The target is dTDP-4-dehydrorhamnose 3,5-epimerase from the Bacteroidota/Chlorobiota group, an enzyme of the pathway that makes dTDP-L-rhamnose. The sequence used here may be one domain of it.

Target sequence: MNIIRTKIDGVLILESQLFRDNRGFFAELLNQKELDANSIDFKILQVNHSLSTQMGTLRGLHFQIKPFQQKKIVCCPKGVLFDVAVDLRPQSPSFLQYLTFVMVGSENHIDSIGSLANIPNDYIIHFPNKVLIPDGFAHGFLTLTPNSEILYLLDNFYSKECERTIRYDDPNINIQWPNLGRNFILSEKDKNAPYFVNFDISELL

The binder is a nanobody of 115 residues, and residues in both chains are numbered sequentially along the sequences shown.

Starting design: QVQLVESGGGLVQAGGSLRLSCAASGFTSEPLLMAWYRQAPGKEREWVAAIFVLEGVTKYADSVKGRFTISRDNAKNTVYLQMNSLKPEDTAVYYCYVKSNRPYWGQGTQVTVSA

This is the structural model for those sequences.
Amino acid sequence: MNIIRTKIDGVLILESQLFRDNRGFFAELLNQKELDANSIDFKILQVNHSLSTQMGTLRGLHFQIKPFQQKKIVCCPKGVLFDVAVDLRPQSPSFLQYLTFVMVGSENHIDSIGSLANIPNDYIIHFPNKVLIPDGFAHGFLTLTPNSEILYLLDNFYSKECERTIRYDDPNINIQWPNLGRNFILSEKDKNAPYFVNFDISELL
Amino acid sequence: QVQLVESGGGLVQAGGSLRLSCAASGFTSEPLLMAWYRQAPGKEREWVAAIFVLEGVTKYADSVKGRFTISRDNAKNTVYLQMNSLKPEDTAVYYCYVKSNRPYWGQGTQVTVSA
């Protein structure tokens, strides 16, 4: 497993091998020995999987507060998606800075999404490669293809009480989402989430 | 070229006051968040106060609430930190932070509070 440091401290790209033959592929998505060998403090407690059937589906920006804060390892097994991690650590030099990833599934190609292949981004992540997002970050994504999937490996359990959502178009974070020429598809919860200014900073890590 | 220039630091006795200024210039994108951080010797940098430019909302770390006031001059992109009732524990280098399209940091100004 190869570890690439990103522009934001603690956000890592985890590179893994994809073994292909005429039947398909095999990939070891996570190996605890390799995490430990690289001094990555992460133990899987929960695994989540989502399918978004329509292009232009936006989920986020989500995080959990103490005591259910979550580190996340995210990967895209199918589809193409625009993934965002936002630093919400008030003590961080990169507070309210964000990173963008174009995540590409094993059988997908970035060139197949037409002009969207040229959208600005910080990193391109091909399955089975993954992004590790530390505690104190908000996470969200926008699907660029139909039937996009994301897999979450989590080091803490879901807690309804501790879950928080920041509205995707927060003016202070000011994420530059791709223009798809159509309205994004969001849940009512995500669409109606508060802006960051309305959050209690004492709840942040 | 974006520039953040802090001033107003110095030596003051406990219970005294100082006013820090940060002059921000050279932005091509409007500032969205202006803040003060501090770093005491041997400690991690910590957030002190912030002002959300669009909303006009101010926020403070618990350690400084009621003693420090953040404000800005709307016309000049200058942010201030009025520090009252200073304690020796407030001794640190104070840094200006401005987020526009990305975060920017000043060079810092020393504040020393003597017992």
């Amino acid at each position: 497993m190869n570890i690439i440091r990103t522009k934001i401290d603690g956000v890592l790209i985890l590179e893994s091998q994809l073994f292909r033959d005429n039947r398909g592929f095999f990939a070891e998505l996570l190996n605890q020995k390799e995490l430990d060998a690289n001094s990555i403090d992460f133990k899987i407690l929960q695994v989540n999987h989502s399918l978004s059937t329509q292009m232009g589906t936006l989920r986020g920006l989500h995080f959990q507060i103490k005591p259910f804060q979550q580190k996340k390892i995210v990967c895209c097994p199918k589809g193409v998606l625009f993934d965002v991690a936002v630093d919400l650590r008030p003590q961080s030099p990169s507070f309210l800075q964000y990173l963008t990833f174009v995540m590409v599934g094993s059988e997908n190609h970035i060139d197949s999404i037409g002009s969207l292949a040229n959208i600005p981004n910080d990193y391109i992540i091909h399955f089975p490669n993954k992004v590790l997002i530390p505690d104190g970050f908000a996470h969200g994504f926008l699907t660029l293809t139909p039937n996009s999937e994301i897999l979450y490996l989590l080091d803490n359990f879901y807690s309804k009480e501790c879950e928080r959502t920041i509205r995707y178009d927060d003016p202070n974070i000011n994420i530059q989402w791709p223009n798809l020429g159509r309205n994004f598809i969001l849940s009512e919860k995500d669409k109606n989430a508060p802006y960051f200014v309305n959050f209690d900073i004492s709840e942040l890590l | 070229q974006v520039q953040l220039v802090e001033s107003g630091g110095g030596l003051v006795q406990a219970g005294g006051s100082l006013r820090l200024s940060c002059a921000a210039s050279g932005f091509t994108s409007e500032p969205l968040l202006m803040a003060w951080y501090r770093q005491a010797p041997g400690k991690e940098r910590e957030w002190v106060a912030a002002i959300f430019v669009l909303e006009g909302v101010t926020k403070y770390a618990d350690s400084v609430k009621g003693r420090f006031t953040i404000s800005r001059d709307n016309a000049k992109n200058t942010v201030y930190l009025q520090m009252n009732s200073l304690k020796p524990e407030d001794t640190a280098v104070y840094y200006c932070y401005v987020k526009s399209n990305r975060p920017y940091w000043g060079q810092g100004t020393q504040v020393t509070v003597s017992a």

All structures and outcomes described here are computed; nothing has been measured, and whether any of these designs binds in reality is unknown. Each trial alters the best design so far, called the parent, and a variant replaces the parent only if it is predicted to bind better.

In its modelled pose, the starting design sits on three stretches of the target: P90 to Q97, P171 to I173, and F196 to S202. From CDR1, the binder's L32 rests on the target's N172 and L33 on F95. From CDR2, F52 lies among N172, F196 and V197, L54 meets P171, E55 hydrogen-bonds to N172, V57 touches V197, and K59 hydrogen-bonds to the backbone of V197 and F199. From CDR3, Y97 bonds to the backbone of F95, K99 to the backbone of N172 and I173, and P103 touches Q97. Framework residues Y37, W47 and W105 hold the P90 to P93 edge, with W47 also against I201.

## Trial 1: V57→K and K99→Y

The changes are V57→K in CDR2 and K99→Y in CDR3. Once this variant is considered, binding to the target is expected to decrease greatly relative to the parent, which is kept. In the parent, the binder's V57 lies against the target's V197, while K99 rests on L96 and hydrogen-bonds to the backbone of N172 and I173. The variant is not placed with confidence, so its new contacts cannot be read. A plausible reason is that K57 sets a charge beside a greasy valine, but the pair does not separate this from the loss of K99.

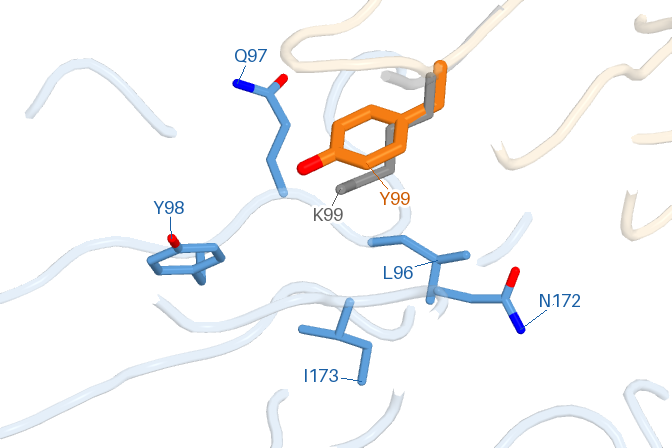
Close-up of K99→Y in the binder, with the old side chain in gray, the new one in orange and target residues L96, Q97, N172 and I173 among those in blue. Here and below, any dashes link polar atoms that lie close in one sampled model; only those that persist from model to model count as bonds in the text.

## Trial 2: K59→R and P103→L

The changes are K59→R in CDR2 and P103→L in CDR3. If both are made in this binder, binding to the target is predicted to stay about where it was, and the parent is retained. R59 keeps a hydrogen bond to the backbone of the target's V197 and its contact with I201, but gives up the bond to F199. L103 still touches Q97 and adds S94. Arginine is, like lysine, long and positively charged, which probably explains why so much of the contact at position 59 survives.

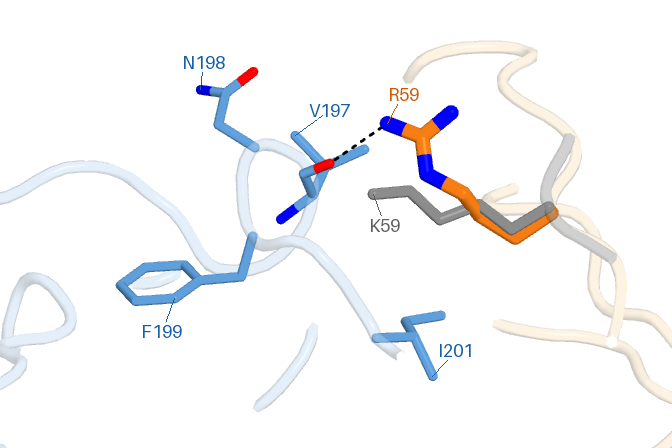
Close-up of K59→R in the binder, with target residues V197, N198, F199 and I201.

## Trial 3: L33→G

The single change is L33→G in CDR1. Against the parent, it likely loses on binding by a wide margin, and it is not carried forward. The parent's L33 lies against the target's F95. Glycine has no side chain to offer there, and the model no longer settles on a trustworthy placement. Because nothing else is altered, the predicted loss belongs to this position; the likely reason is the missing hydrophobic bulk against F95.

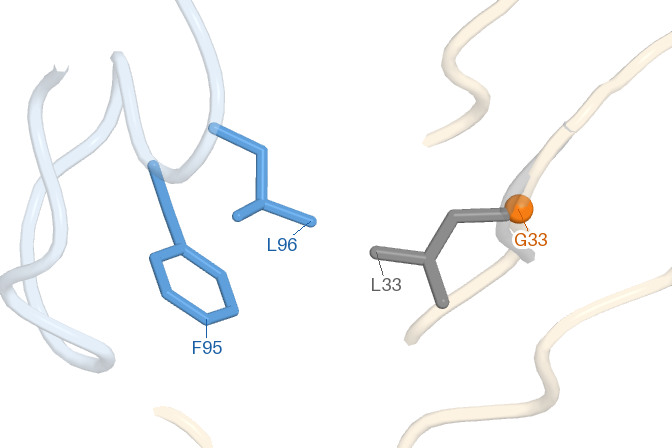
Close-up of L33→G in the binder, with target residues F95 and L96.

## Trial 4: F52→S and K59→S

Two CDR2 changes, F52→S and K59→S, are made in the binder, and together they are predicted to weaken binding to the target severely. The parent stands. Its F52 fills the space among the target's N172, F196 and V197, and its K59 reaches the backbone of V197 and F199 while touching I201. Serine is much smaller than either residue, so it probably cannot cover the same ground. The variant's pose is too uncertain to show what replaces those contacts, or which change costs more.

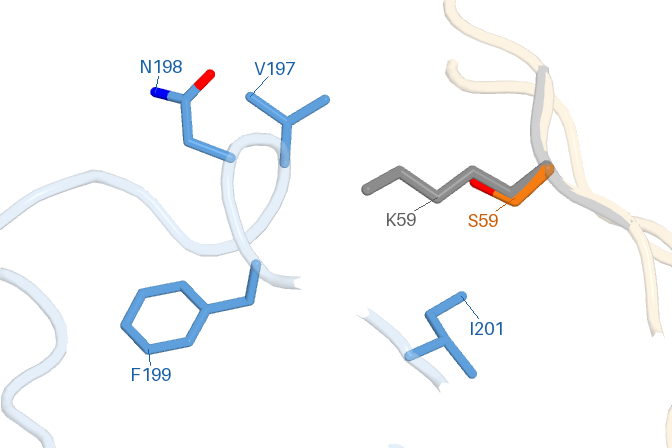
Close-up of K59→S in the binder, the variant laid onto the earlier design's pose, with target residues V197, N198, F199 and I201.

## Trial 5: L32→N and P103→Y

The changes are L32→N in CDR1 and P103→Y in CDR3. Against the target, this variant is predicted to perform far worse than the parent, which remains in place. The parent's L32 rests on the target's N172; N32 only grazes P171 and N172. At the other site, Y103 gains contact, meeting P93 and S94 as well as Q97. The larger side chain thus touches more of the target without a predicted benefit. The contacts do not explain so large a drop, nor say which change is responsible.

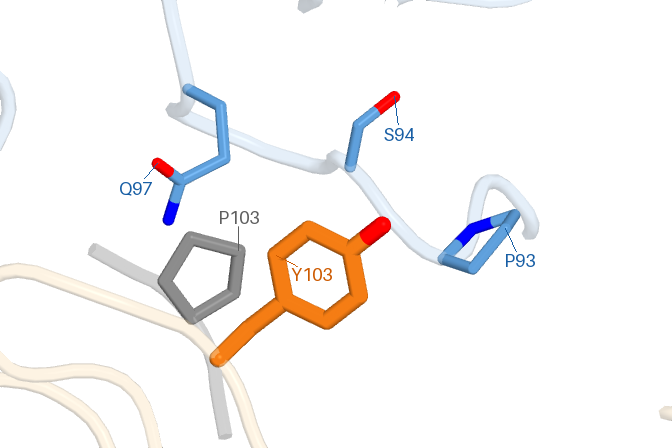
Close-up of P103→Y in the binder, with target residues P93, S94 and Q97.

## Trial 6: L33→E

The single change is L33→E in CDR1. Once it is made, binding to the target is expected to decrease sharply relative to the parent, and the leucine stays. As before, the parent's L33 lies against the target's F95. With glutamate the complex cannot be modelled reliably, so no new contact can be described. Glutamate is not small, so lost size is not the obvious issue; more likely, a negative charge is poorly suited to a spot beside phenylalanine.

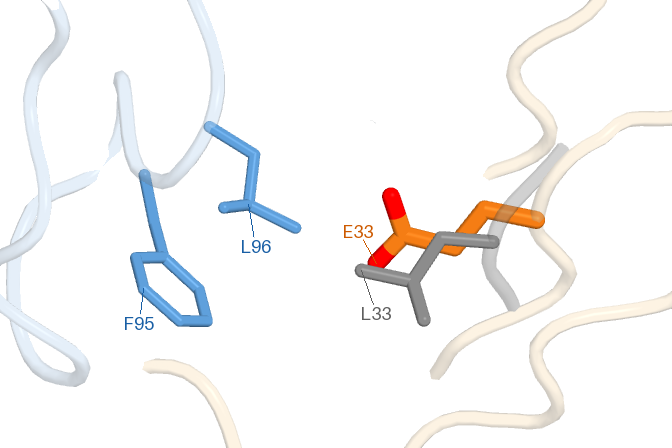
Close-up of L33→E in the binder, with target residues F95 and L96.

## Trial 7: L32→N and L33→F

The changes are L32→N and L33→F, neighbors in CDR1. If both are made in this binder, binding to the target is predicted to go up, and the double variant becomes the new parent. N32 now hydrogen-bonds to the backbone of the target's P171 and N172, while F33 covers L96 as well as F95. Nearby, the binder's F52 gains contact with I201. The larger aromatic ring at 33 probably suits this hydrophobic patch, though the pair does not isolate its share. L32→N was also present in the poorly predicted variant of trial 5, so its effect may depend on its partner.

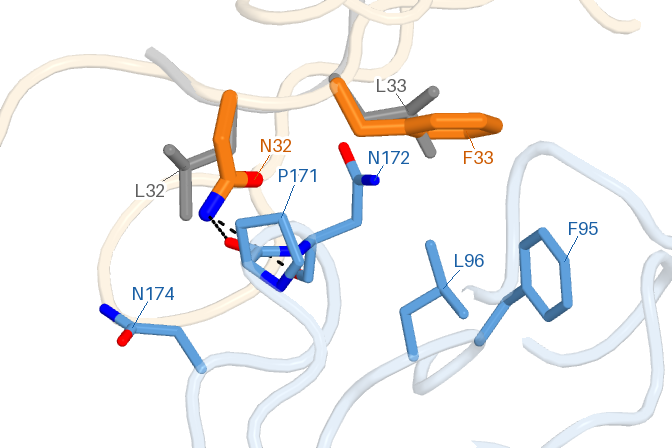
Close-up of L32→N and L33→F in the binder, with target residues F95, L96, P171, N172 and N174.

## Trial 8: Y97→F and S100→H

The changes, both in CDR3, are Y97→F and S100→H. Against the parent, the pair likely wins on binding, and it is carried forward. Y97 hydrogen-bonds to the backbone of the target's F95 and rests on its side chain; F97 keeps the second contact but, lacking the hydroxyl, loses the first. Position 100 has no steady contact with the target before or after. The contacts therefore show a bond lost and nothing gained, and do not explain the predicted improvement.

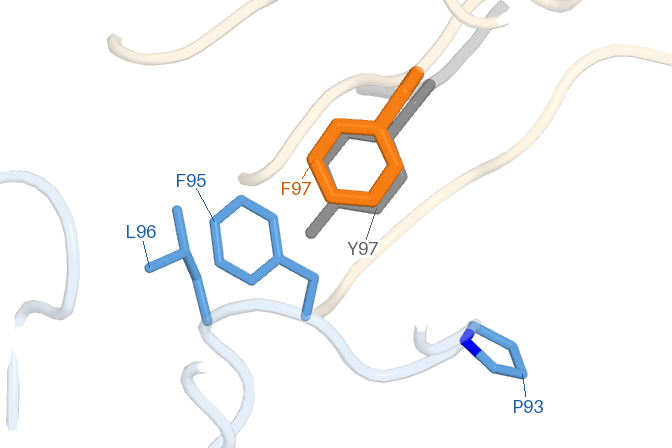
Close-up of Y97→F in the binder, with target residues P93, F95 and L96.

## Trial 9: F33→L and E55→N

F33→L in CDR1 and E55→N in CDR2 are the changes made in the binder, and they are predicted to weaken binding to the target heavily. The parent is unchanged. Its F33 touches the target's F95, L96 and I201, and its E55 hydrogen-bonds to N172 and lies on V197. The variant yields no dependable pose. Leucine is smaller than phenylalanine and probably covers less of this patch, but E55→N may carry part of the cost.

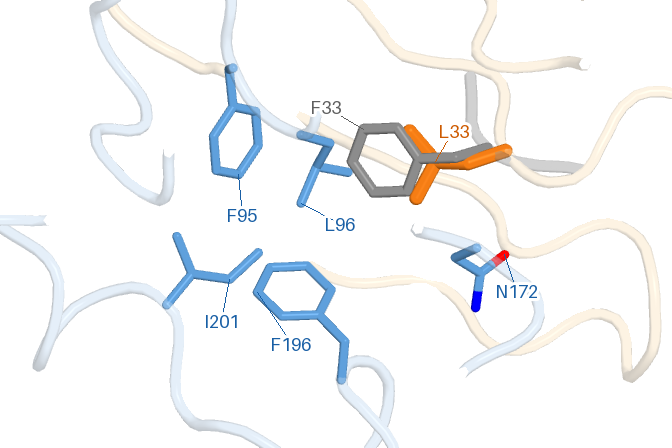
Close-up of F33→L in the binder, with target residues F95, L96, N172, F196 and I201.

## Trial 10: N32→D and A50→L

The changes are N32→D in CDR1 and A50→L in CDR2. Against the target, this variant is predicted to perform far worse than the parent, which is kept. Both sites have only marginal contact: N32 brushes the target's N172 and D32 brushes P171 and N172, while A50 grazes I201 and L50 grazes F95 and I201. The visible losses lie elsewhere in the binder, where F33 leaves I201, Y37 leaves P90 and L54 leaves P171, although K59 gains I201. The added bulk of L50 may disturb its surroundings, but the contacts do not settle the matter.

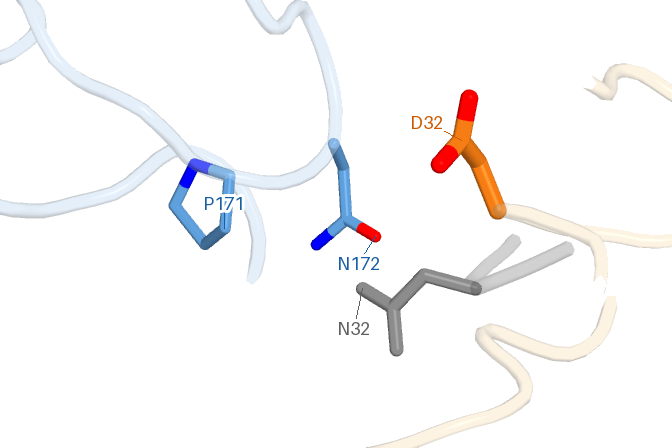
Close-up of N32→D in the binder, with target residues P171 and N172.

## Trial 11: N32→L and F52→Q

The changes are N32→L in CDR1, which restores the starting residue, and F52→Q in CDR2. Once this variant is considered, binding to the target is expected to decrease greatly relative to the parent, which stays. The parent's N32 has only light contact with the target's N172, whereas F52 lies against N172, F196 and V197. The model gives no pose for the variant that can be relied on. Glutamine is polar and lacks an aromatic ring, so it is probably a poor stand-in beside F196 and V197, though N32→L may contribute.

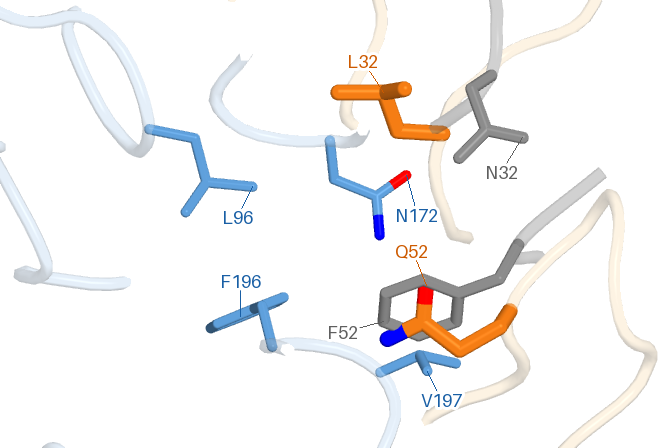
Close-up of F52→Q and N32→L in the binder, with target residues L96, N172, F196 and V197.

## Trial 12: K59→Q

The single change is K59→Q in CDR2. If it is made in this binder, binding to the target is predicted to go up, and the variant becomes the new parent. K59 hydrogen-bonds to the backbone of the target's V197 and F199; Q59 bonds to the backbone of F199 and I201 and also rests on I201. Meanwhile the binder's E55 loses its bond to N172. Glutamine is uncharged but still polar and fairly long, which probably lets it serve the backbone here without lysine's charge.

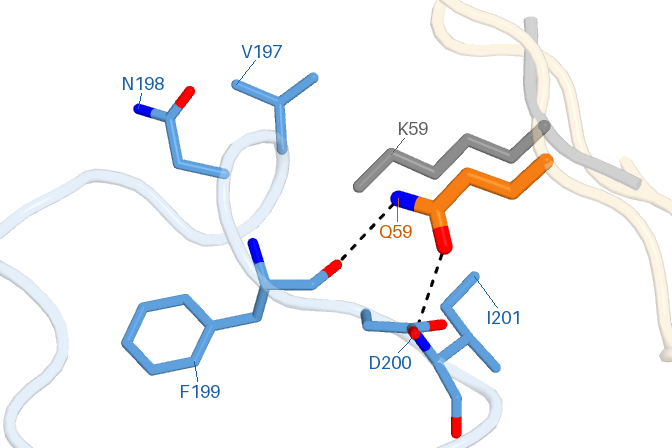
Close-up of K59→Q in the binder, with target residues V197, N198, F199, D200 and I201.

## Trial 13: F52→D and K99→Y

The changes are F52→D in CDR2 and K99→Y in CDR3. Against the parent, the pair likely loses on binding by a large margin, and neither change is kept. D52 hydrogen-bonds to the target's N172 and touches V197, but abandons F196 and I201. Y99 bonds to the backbone of L96 and lies against L96, Q97, N172 and I173, without K99's bonds to the backbone of N172 and I173. The binder's F33 picks up F196. Contact is rearranged rather than absent; a likely cost is the charged aspartate replacing an aromatic ring in a largely hydrophobic pocket.

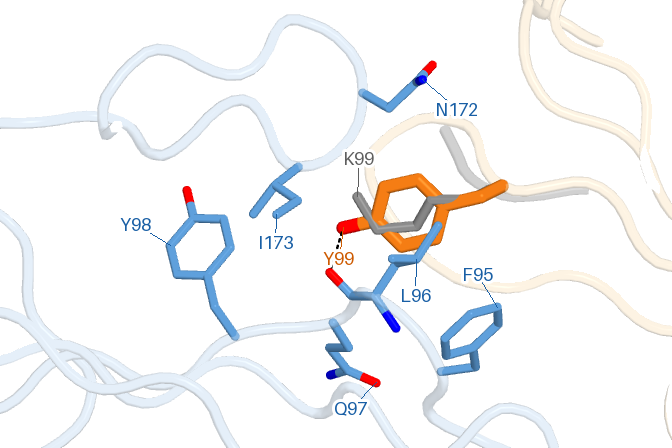
Close-up of K99→Y in the binder, with target residues F95, L96, Q97, N172 and I173 among those drawn.

## Trial 14: Q59→M

A single CDR2 change, Q59→M, is made in the binder, and it is predicted to weaken binding to the target strongly. The parent keeps its glutamine. M59 rests on the target's D200 and I201 but loses the hydrogen bonds to the backbone of F199 and I201. The binder's W47 also loses its backbone bond to Q91. Methionine is similar in length to glutamine but cannot replace its polar group, which is the likely reason for the drop.

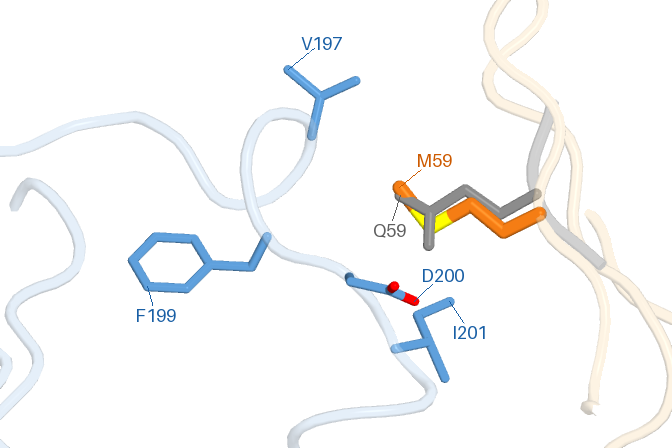
Close-up of Q59→M in the binder, with target residues V197, F199, D200 and I201.

## Trial 15: Q59→N and K99→L

The changes are Q59→N in CDR2 and K99→L in CDR3. Against the target, this variant is predicted to perform far worse than the parent, which is retained. N59 keeps the bond to the backbone of the target's I201 but loses the one to F199. L99 still lies on L96, yet its bonds to the backbone of N172 and I173 are gone. Elsewhere in the binder, Y37 leaves P90, F97 leaves F95 and P103 leaves S94, while W47 gains P90. Asparagine is shorter than glutamine and leucine cannot hydrogen-bond through its side chain, so both changes plausibly contribute.

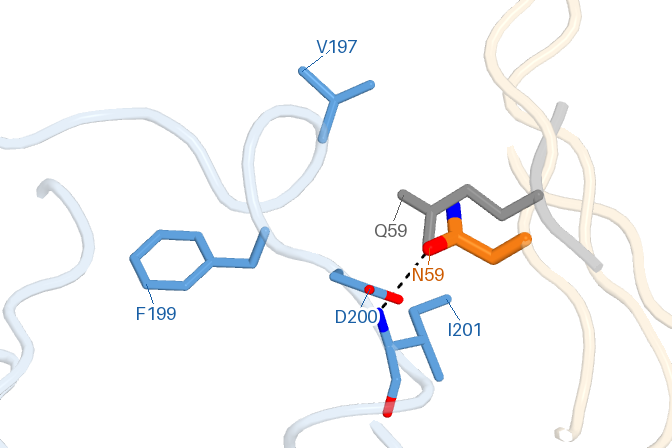
Close-up of Q59→N in the binder, with target residues V197, F199, D200 and I201.

## The final design

The best design is the parent left standing after trial 12. It differs from the start by L32→N, L33→F, Y97→F, S100→H and K59→Q, its pose is modelled with confidence, and its predicted binding is far better than that of the start.

Final design: QVQLVESGGGLVQAGGSLRLSCAASGFTSEPNFMAWYRQAPGKEREWVAAIFVLEGVTQYADSVKGRFTISRDNAKNTVYLQMNSLKPEDTAVYYCFVKHNRPYWGQGTQVTVSA

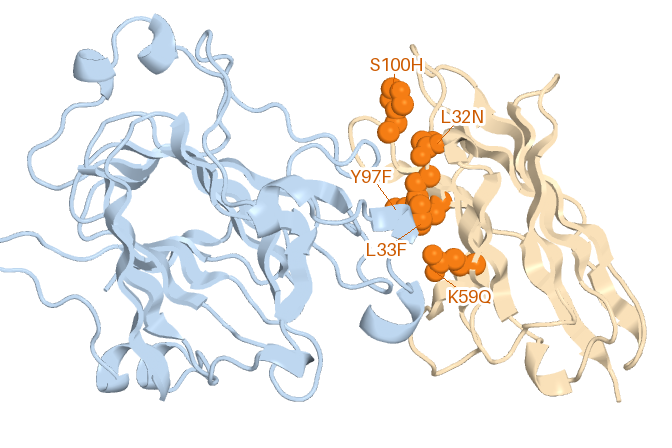
The whole final complex, target in pale blue and binder in pale orange, with the side chains that differ from the start shown as orange spheres.

## What this target wants from a binder

The predictions favor a hydrophobic core flanked by side chains that hydrogen-bond to the target's backbone. At position 33 of the binder, facing the target's F95 and L96, they favor a large hydrophobic residue, with phenylalanine the best seen; glycine and glutamate each fail alone. At 52, beside F196 and V197, they favor keeping phenylalanine, since serine, glutamine and aspartate all appear in much weaker variants, though always with a second change.

Position 59 calls for a side chain both long and polar, able to reach the backbone around F199 and I201. Glutamine is the best seen and methionine fails alone; arginine appears in a variant that holds level, while the shorter serine and asparagine appear only in poor pairs. At 99, lysine is best kept for its bonds to the backbone of N172 and I173: tyrosine and leucine occur only in poor variants, again never alone.

Other positions are less certain. Asparagine at 32 is part of the final design, but the same change also sits in a poor pair. Phenylalanine at 97 arrives with histidine at 100, and their shares are unknown. At 103, leucine is tolerated in a level pair, while tyrosine adds contact in a poor one. Overall, the predictions advise against placing charge or small residues in the hydrophobic core, and against taking added contact alone as a sign of better binding.